A nanobody against an acylphosphatase, one mutant at a time

An arginine on a helix marks one end of this site on an acylphosphatase from the Rhizobium/Agrobacterium group. The site runs back along the helix, past a second arginine and a nonpolar patch, and takes in a neighboring strand. The binder is a nanobody, numbered sequentially along its chain. All complexes here are modeled, and all binding outcomes are predictions drawn from them, not measurements.

Target: MQAQREIMVIHGRFDPAPFLAWIVRHARKLGLHNEIAHASGDRIELRTEGPDELLSALEMACLLGPIEAWIDTIDRNLVHEHACDPCSPAFSPPPKNAP

Starting binder: QVQLQESGGGLVQAGGSLRLSCAASGSGSIIVLADWDRQAPGKQRELVATIDYNGNADYADSVKGRFTISRDNAKNTVYLQMNSLKPEDTAVYYCNADIYINGRVRPPYWGQGTQVTVSS

In silico complex, binder last:
């Protein structure tokens, strides 16, 4: 099972704080890395990483979100950014100029 | 700049109670999700309790029934009520939170921690 990096863009009408709490709680339960890059009353942009099956589960949770949130669309886009978050603490670069 | 301020730690006898507080500073900041973690000497940091903006809470099995996490969104503050304390609850307790401010949710901030010591 290979992890994917995606940006999910959620369009609709919602109160950002309660809906963000819903999103963050579900992402944590799924074990997904999740980062909110933008949030307003009509658009939420989240960067997330994990197996596609779990990303799809998060998408479904957002579509079925709290009653006060109205969701028009969710767009999922693959992201090919450099993948340093999981490797930073354990990263040991190779020695330069090894004999 | 957003800061988290923990308070309420101290020394208490087994069976006693303490209430920890975690307040977020910063005009316009909103706690979206907050955790209390703890770390005992020589052990890994563990999640104790979590609460979101909507009031949904989850607890570690080791504290379930004894600890209650709560929030006051008007004060931008999260509380941990710790009852029936045991010596194994001795640890530094850390608050961390996802903060919504200026259209973004920042990575969790961590406080300096507050020491809780439970004597037998």

That first arginine is target R28. At the start, the binder's CDR1 and CDR2 loops face the helix, while CDR3 bridges the helix and the strand at target I36 to S40. Each mutant is built from, and compared with, the best design so far, called the incumbent. All substitutions are in the binder.

1. G103->Q changes a CDR3 glycine that makes a backbone-to-backbone hydrogen bond with target A39. The mutant's predicted binding is stronger than the starting design's, so it becomes the incumbent. Q103 keeps the bond and also rests against target H38, probably adding contact surface where glycine had no side chain to offer.

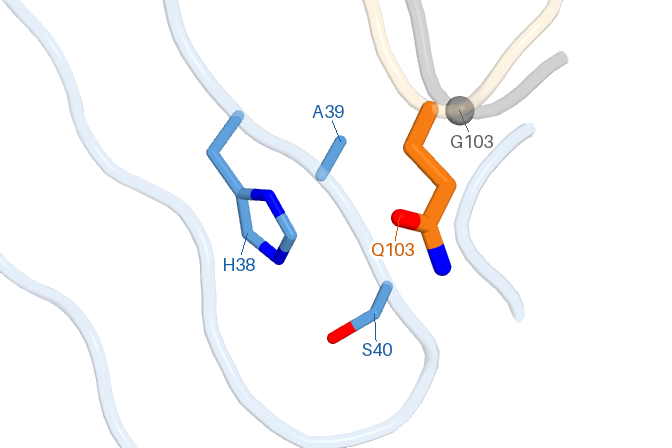
G103->Q beside target H38, A39 and S40, with the old side chain gray, the new one orange and target residues blue. The close-ups each come from a single predicted structure, whose polar contacts are dashed; the text follows the consensus of the predictions, so the two can differ.

2. T50->S and N54->H both fall in CDR2. T50 hydrogen-bonds to target R28, while N54 lies against target P18 and bonds to its backbone. Predicted affinity is greatly reduced, and the incumbent stays. The model finds no reliable pose. Either polar contact may have been disturbed, but the substitutions cannot be judged separately.

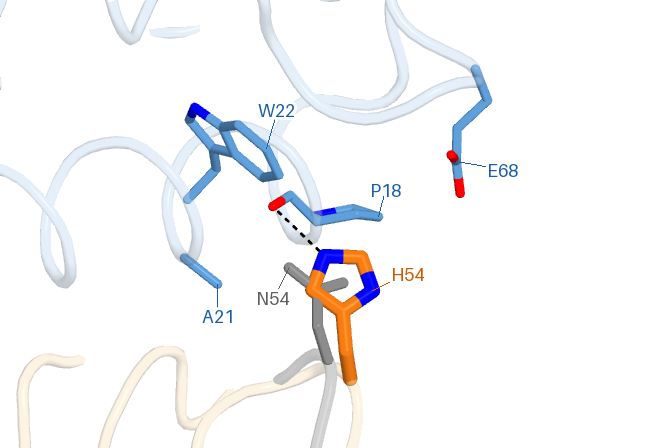
N54->H with target P18, A21, W22 and E68.

3. D52->F replaces a CDR2 aspartate that sits against target A21. This mutant is dropped, as it is expected to bind far worse. It has no dependable pose. A phenyl ring may be too bulky this close to the helix, and it also removes a negative charge near target R25.

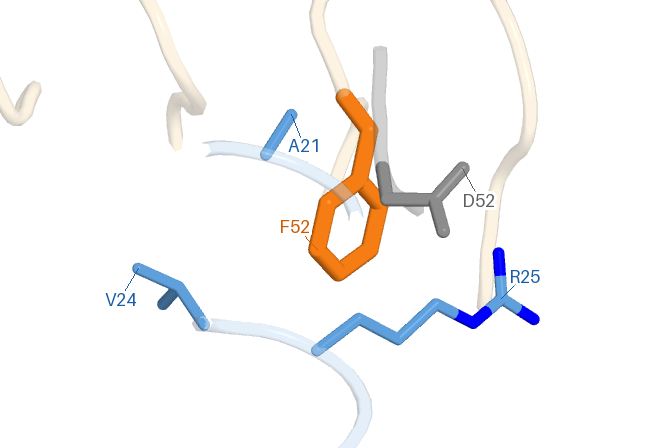
D52->F with target A21, V24 and R25.

4. D35->S alters the CDR1 residue salt-bridged to target R28, and R104->G alters a CDR3 residue that grazes target I36 and A37. The predicted outlook is negative, and neither is kept. Neither new residue holds a steady contact, the pose shifts, and binder V105 leaves target L20. Losing the charge pair is a plausible cause, though glycine could also loosen the loop.

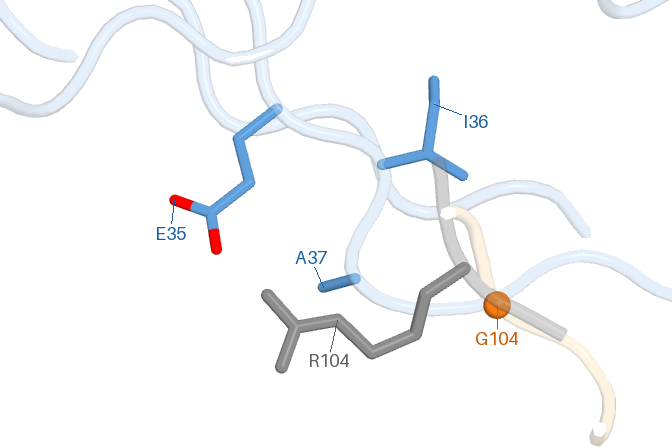
R104->G with target E35, I36 and A37.

5. L33->M changes a CDR1 leucine lying against target V24 and R28. Modeled binding is stronger than the incumbent's, and the mutant takes over. M33 keeps those contacts and reaches target R25, while salt bridges appear from binder D52 to target R25 and from binder D98 to target R28. Flexible, unbranched methionine probably fits well along the arginines' hydrocarbon stems.

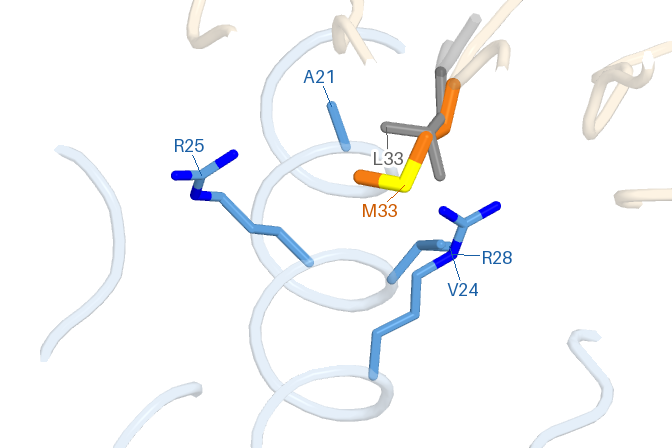
L33->M with target A21, V24, R25 and R28.

6. Y53->K and Y100->R exchange two aromatics for positive side chains. Y53, in CDR2, covers target A17 and P18. Y100, in CDR3, contacts target P16, L20 and A39 and hydrogen-bonds to the A39 backbone. Computed affinity falls sharply, so the incumbent stands. No convincing pose emerges. Charged groups likely suit these nonpolar surfaces poorly, although the pair does not show which matters more.

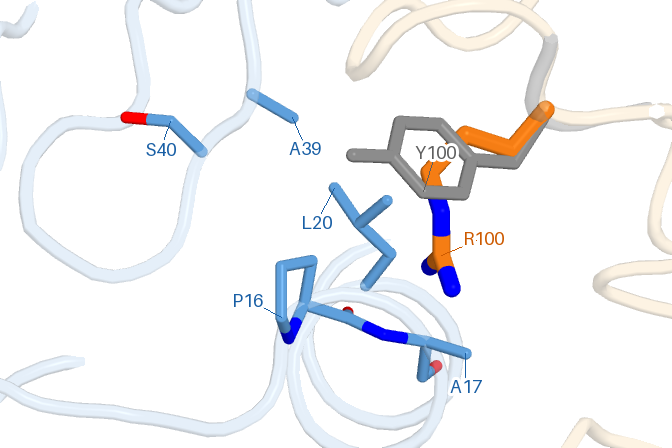
Y100->R, laid onto the earlier design's pose, with target P16, A17, L20, A39 and S40.

7. Y100->S changes only the tyrosine that spans target P16, L20 and A39. The mutant is set aside, with far worse predicted binding. The model cannot place it with confidence. Serine retains a hydroxyl but lacks the ring and its reach, which suggests that the site needs tyrosine's bulk between helix and strand.

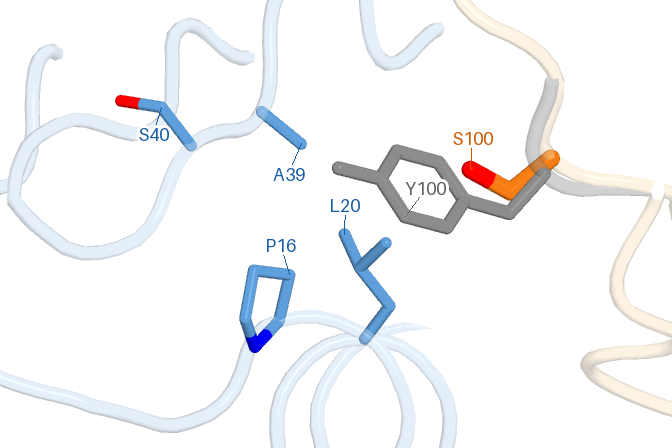
Y100->S, laid onto the earlier design's pose, with target P16, L20, A39 and S40.

8. D35->I and N54->R replace the binder's salt-bridge partner for target R28 and its hydrogen-bond partner for target P18. The modeled outlook is strongly negative, and both are discarded. No trustworthy pose is found. Isoleucine cannot pair with a charge, and arginine is much longer than asparagine, so either could be responsible.

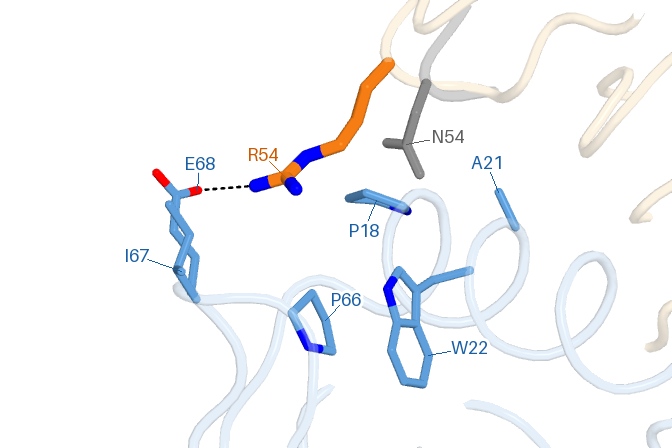
N54->R with target P18, A21, W22, P66, I67 and E68.

9. V32->I enlarges a CDR1 residue touching target L20 and A21, and P107->G changes a CDR3 residue with no steady target contact. Predicted binding is stronger than the incumbent's, and both are carried forward. I32 extends to target A17, while G107 still makes no steady contact. The extra carbon may fill the nonpolar patch better, but altered loop flexibility could also contribute.

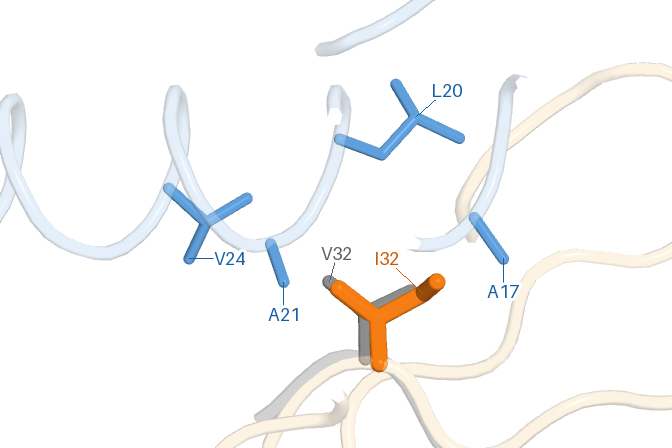
V32->I with target A17, L20, A21 and V24.

10. R104->K keeps the positive charge at a position that brushes target I36 and A37. Predicted affinity is essentially unchanged, and the incumbent keeps R104. Lysine touches the same residues just as lightly, so arginine's particular head group seems to add little here.

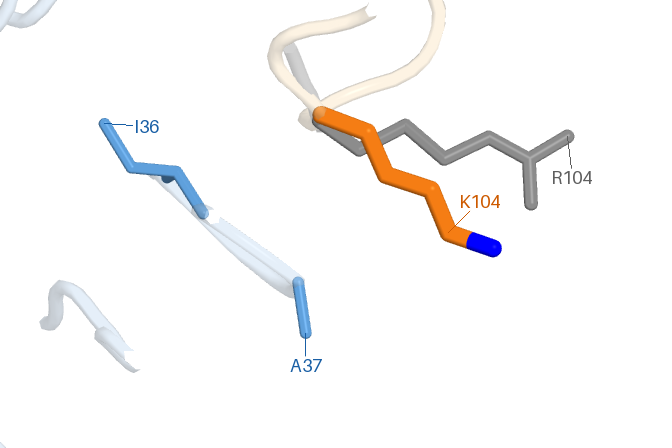
R104->K with target I36 and A37.

11. M33->K replaces the methionine resting on target V24, R25 and R28. The mutant is expected to bind worse and is dropped. K33 only skims target R28. Binder D35 loses its salt bridge, and binder V105 loses a backbone hydrogen bond that the incumbent makes with target I36. A new contact from binder R45 to target N97 does not compensate. Lysine resembles methionine in shape, but its charge is probably repelled by the arginines.

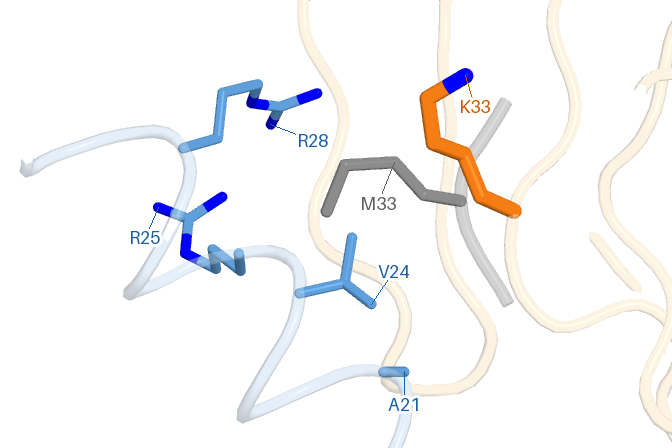
M33->K with target A21, V24, R25 and R28.

12. N56->S shortens a CDR2 residue that leans on target R25. The predicted outlook is neutral, so N56 stays. Serine maintains the contact, which suggests that either small polar side chain will serve.

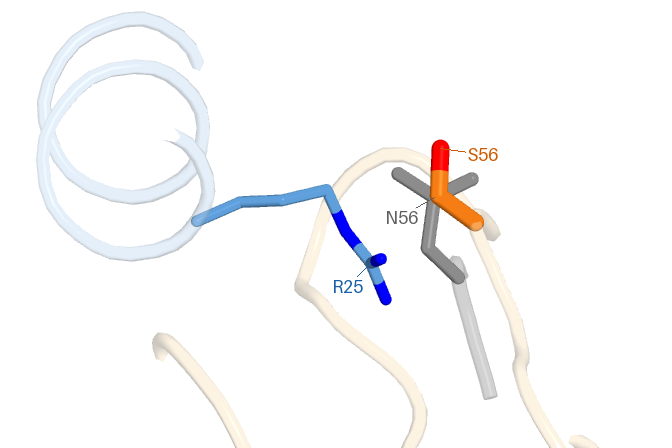
N56->S with target R25.

13. I32->V restores valine against target A17, L20 and A21, and Y100->H puts a smaller ring in place of the tyrosine on target P16, L20 and A39. Modeled binding is far weaker than the incumbent's, and neither is adopted. There is no reliable pose. Earlier designs docked with V32, so suspicion falls mainly on histidine, which is shorter and more polar than tyrosine.

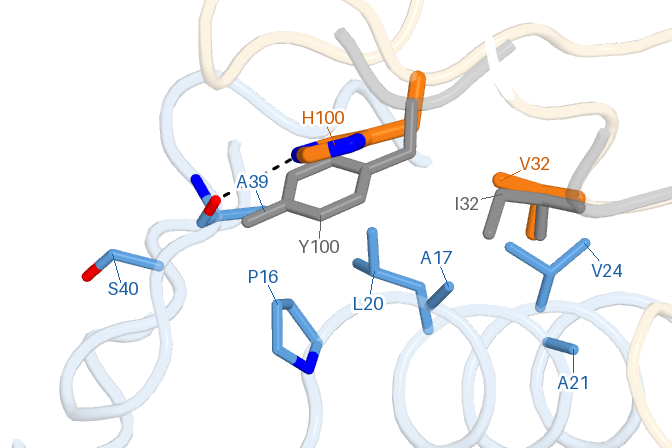
I32->V and Y100->H with target P16, A17, L20, A21, V24, A39 and S40.

14. N54->I changes, this time alone, the asparagine that touches target P18 and bonds to its backbone. Computed affinity is reduced, and N54 is retained. Isoleucine still meets the proline, but the hydrogen bond is gone. Nonpolar contact apparently cannot make up for the amide.

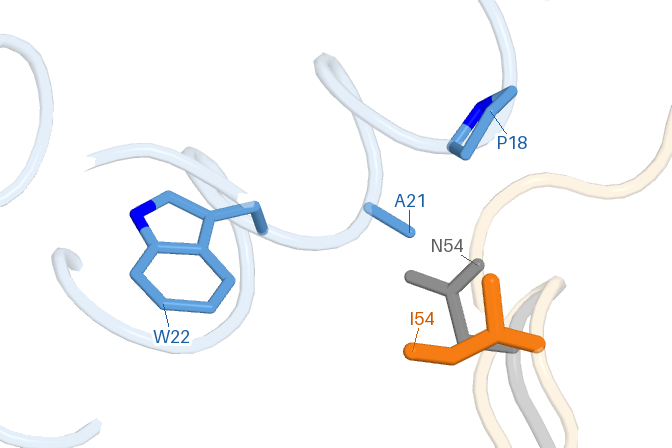
N54->I with target P18, A21 and W22.

15. I30->V trims a CDR1 residue in contact with target A17. The prediction is no gain and no loss, leaving the incumbent in place. Valine only just reaches A17, so close packing from this position seems to count for little.

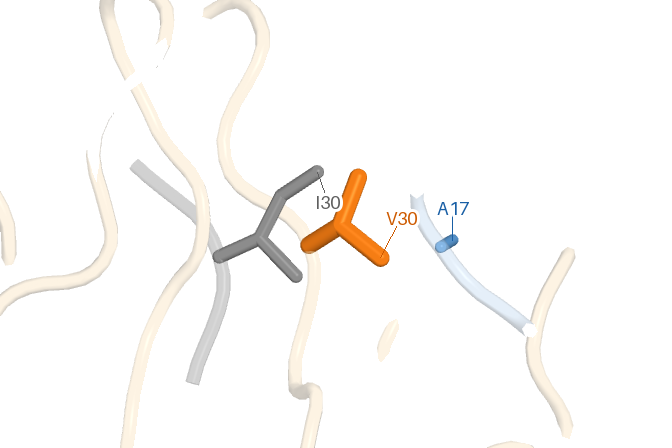
I30->V with target A17.

16. R104->P changes the arginine that lightly touches target I36 and A37. The predicted outlook is strongly negative, and the mutant is not kept. P104 sits against target A37, and binder Q103 gains a hydrogen bond to target H38, so the contacts do not explain the result. Proline's rigid backbone may strain the loop where its neighbors pair with the target strand.

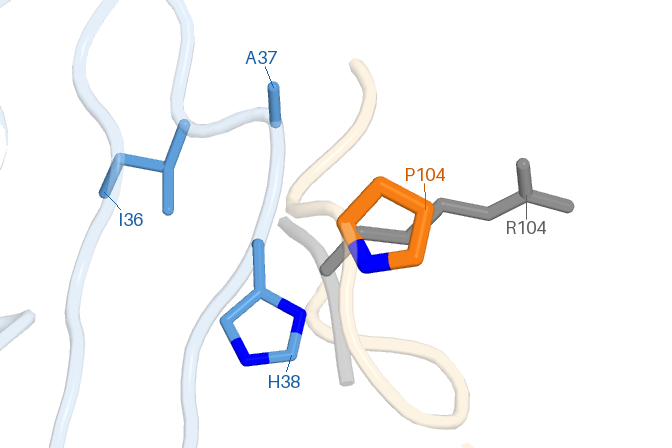
R104->P with target I36, A37 and H38.

17. I32->L rearranges the side chain on target A17, L20 and A21, and D52->T replaces the aspartate against target A21. Predicted binding is far weaker than the incumbent's, so both are rejected. L32 no longer meets A21, T52 contacts target R25 instead of A21, and binder V105 loses its backbone bond to target I36. Poorer packing around A21 is a plausible cause, as is the lost charge, and neither substitution is isolated.

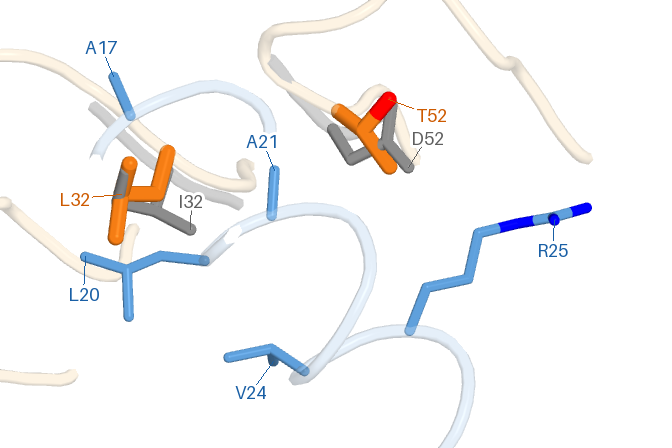
I32->L and D52->T with target A17, L20, A21, V24 and R25.

18. D52->Q changes the aspartate on target A21. V105->T changes a CDR3 valine that contacts target L20 and I36 and pairs with the I36 backbone. Modeled affinity is greatly reduced, and the incumbent holds. No credible pose remains. Glutamine is longer than aspartate and uncharged, while threonine brings a hydroxyl into a nonpolar contact, and either might be costly.

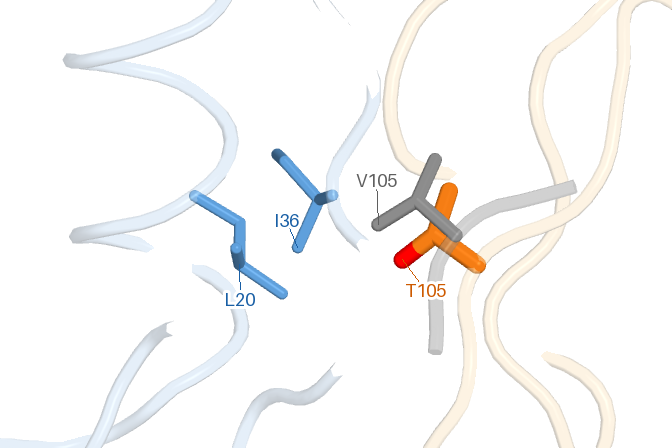
V105->T, laid onto the earlier design's pose, with target L20 and I36.

19. M33->A cuts back the side chain lying on target V24, R25 and R28. This mutant is dropped, as it is predicted to bind worse. Alanine makes no steady contact and the pose shifts, breaking the salt bridge from binder D35 to target R28 and the backbone bond from binder V105 to target I36. A long nonpolar side chain here seems to help seat the rest of the interface.

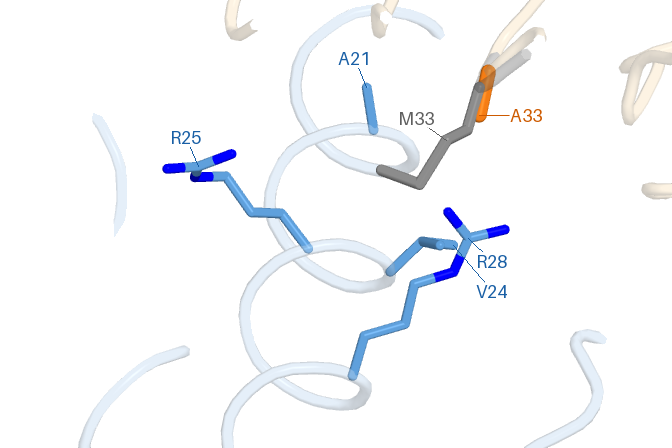
M33->A with target A21, V24, R25 and R28.

The best design overall is mutant 9, which carries V32->I, L33->M, G103->Q and P107->G. It is predicted to bind far better than the starting design, and its interface is modeled with confidence.

Final binder: QVQLQESGGGLVQAGGSLRLSCAASGSGSIIIMADWDRQAPGKQRELVATIDYNGNADYADSVKGRFTISRDNAKNTVYLQMNSLKPEDTAVYYCNADIYINQRVRGPYWGQGTQVTVSS

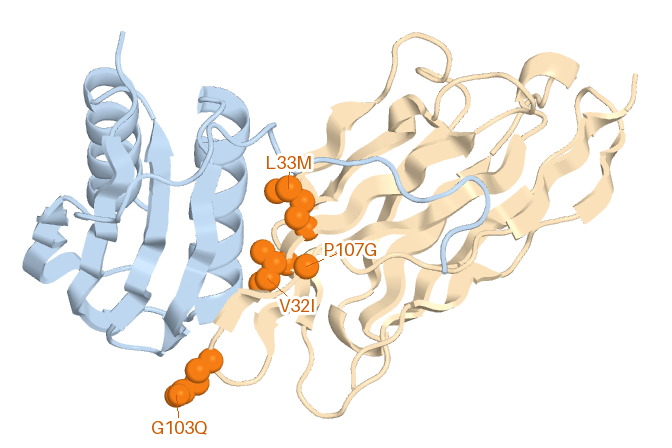
The whole final complex, with the target pale blue, the binder pale orange and side chains that differ from the start as orange spheres.

On the target's arginine-bearing helix, the predictions favor a long, uncharged, nonpolar side chain at binder position 33, with methionine the best of those tried. Beside it, binder D35 and T50 supply a salt bridge and a hydrogen bond to target R28, though neither was varied alone. Around target A17, L20 and A21, the models favor isoleucine at binder 32, which arrived together with G107, and a compact aspartate at binder 52. At target P18 they favor binder N54, with Y53 alongside.

Toward the strand, the predictions favor tyrosine at binder 100, glutamine at 103 against target H38, and intact backbone pairing from binder Q103 and V105 to target A39 and I36. Binder positions 30, 56 and 104 tolerate the conservative substitutions tried. The changes to avoid, on these predictions, are a positive or tiny side chain at binder 33, bulk at 52, loss of the hydrogen bond at 54, proline at 104 and loss of the tyrosine at 100.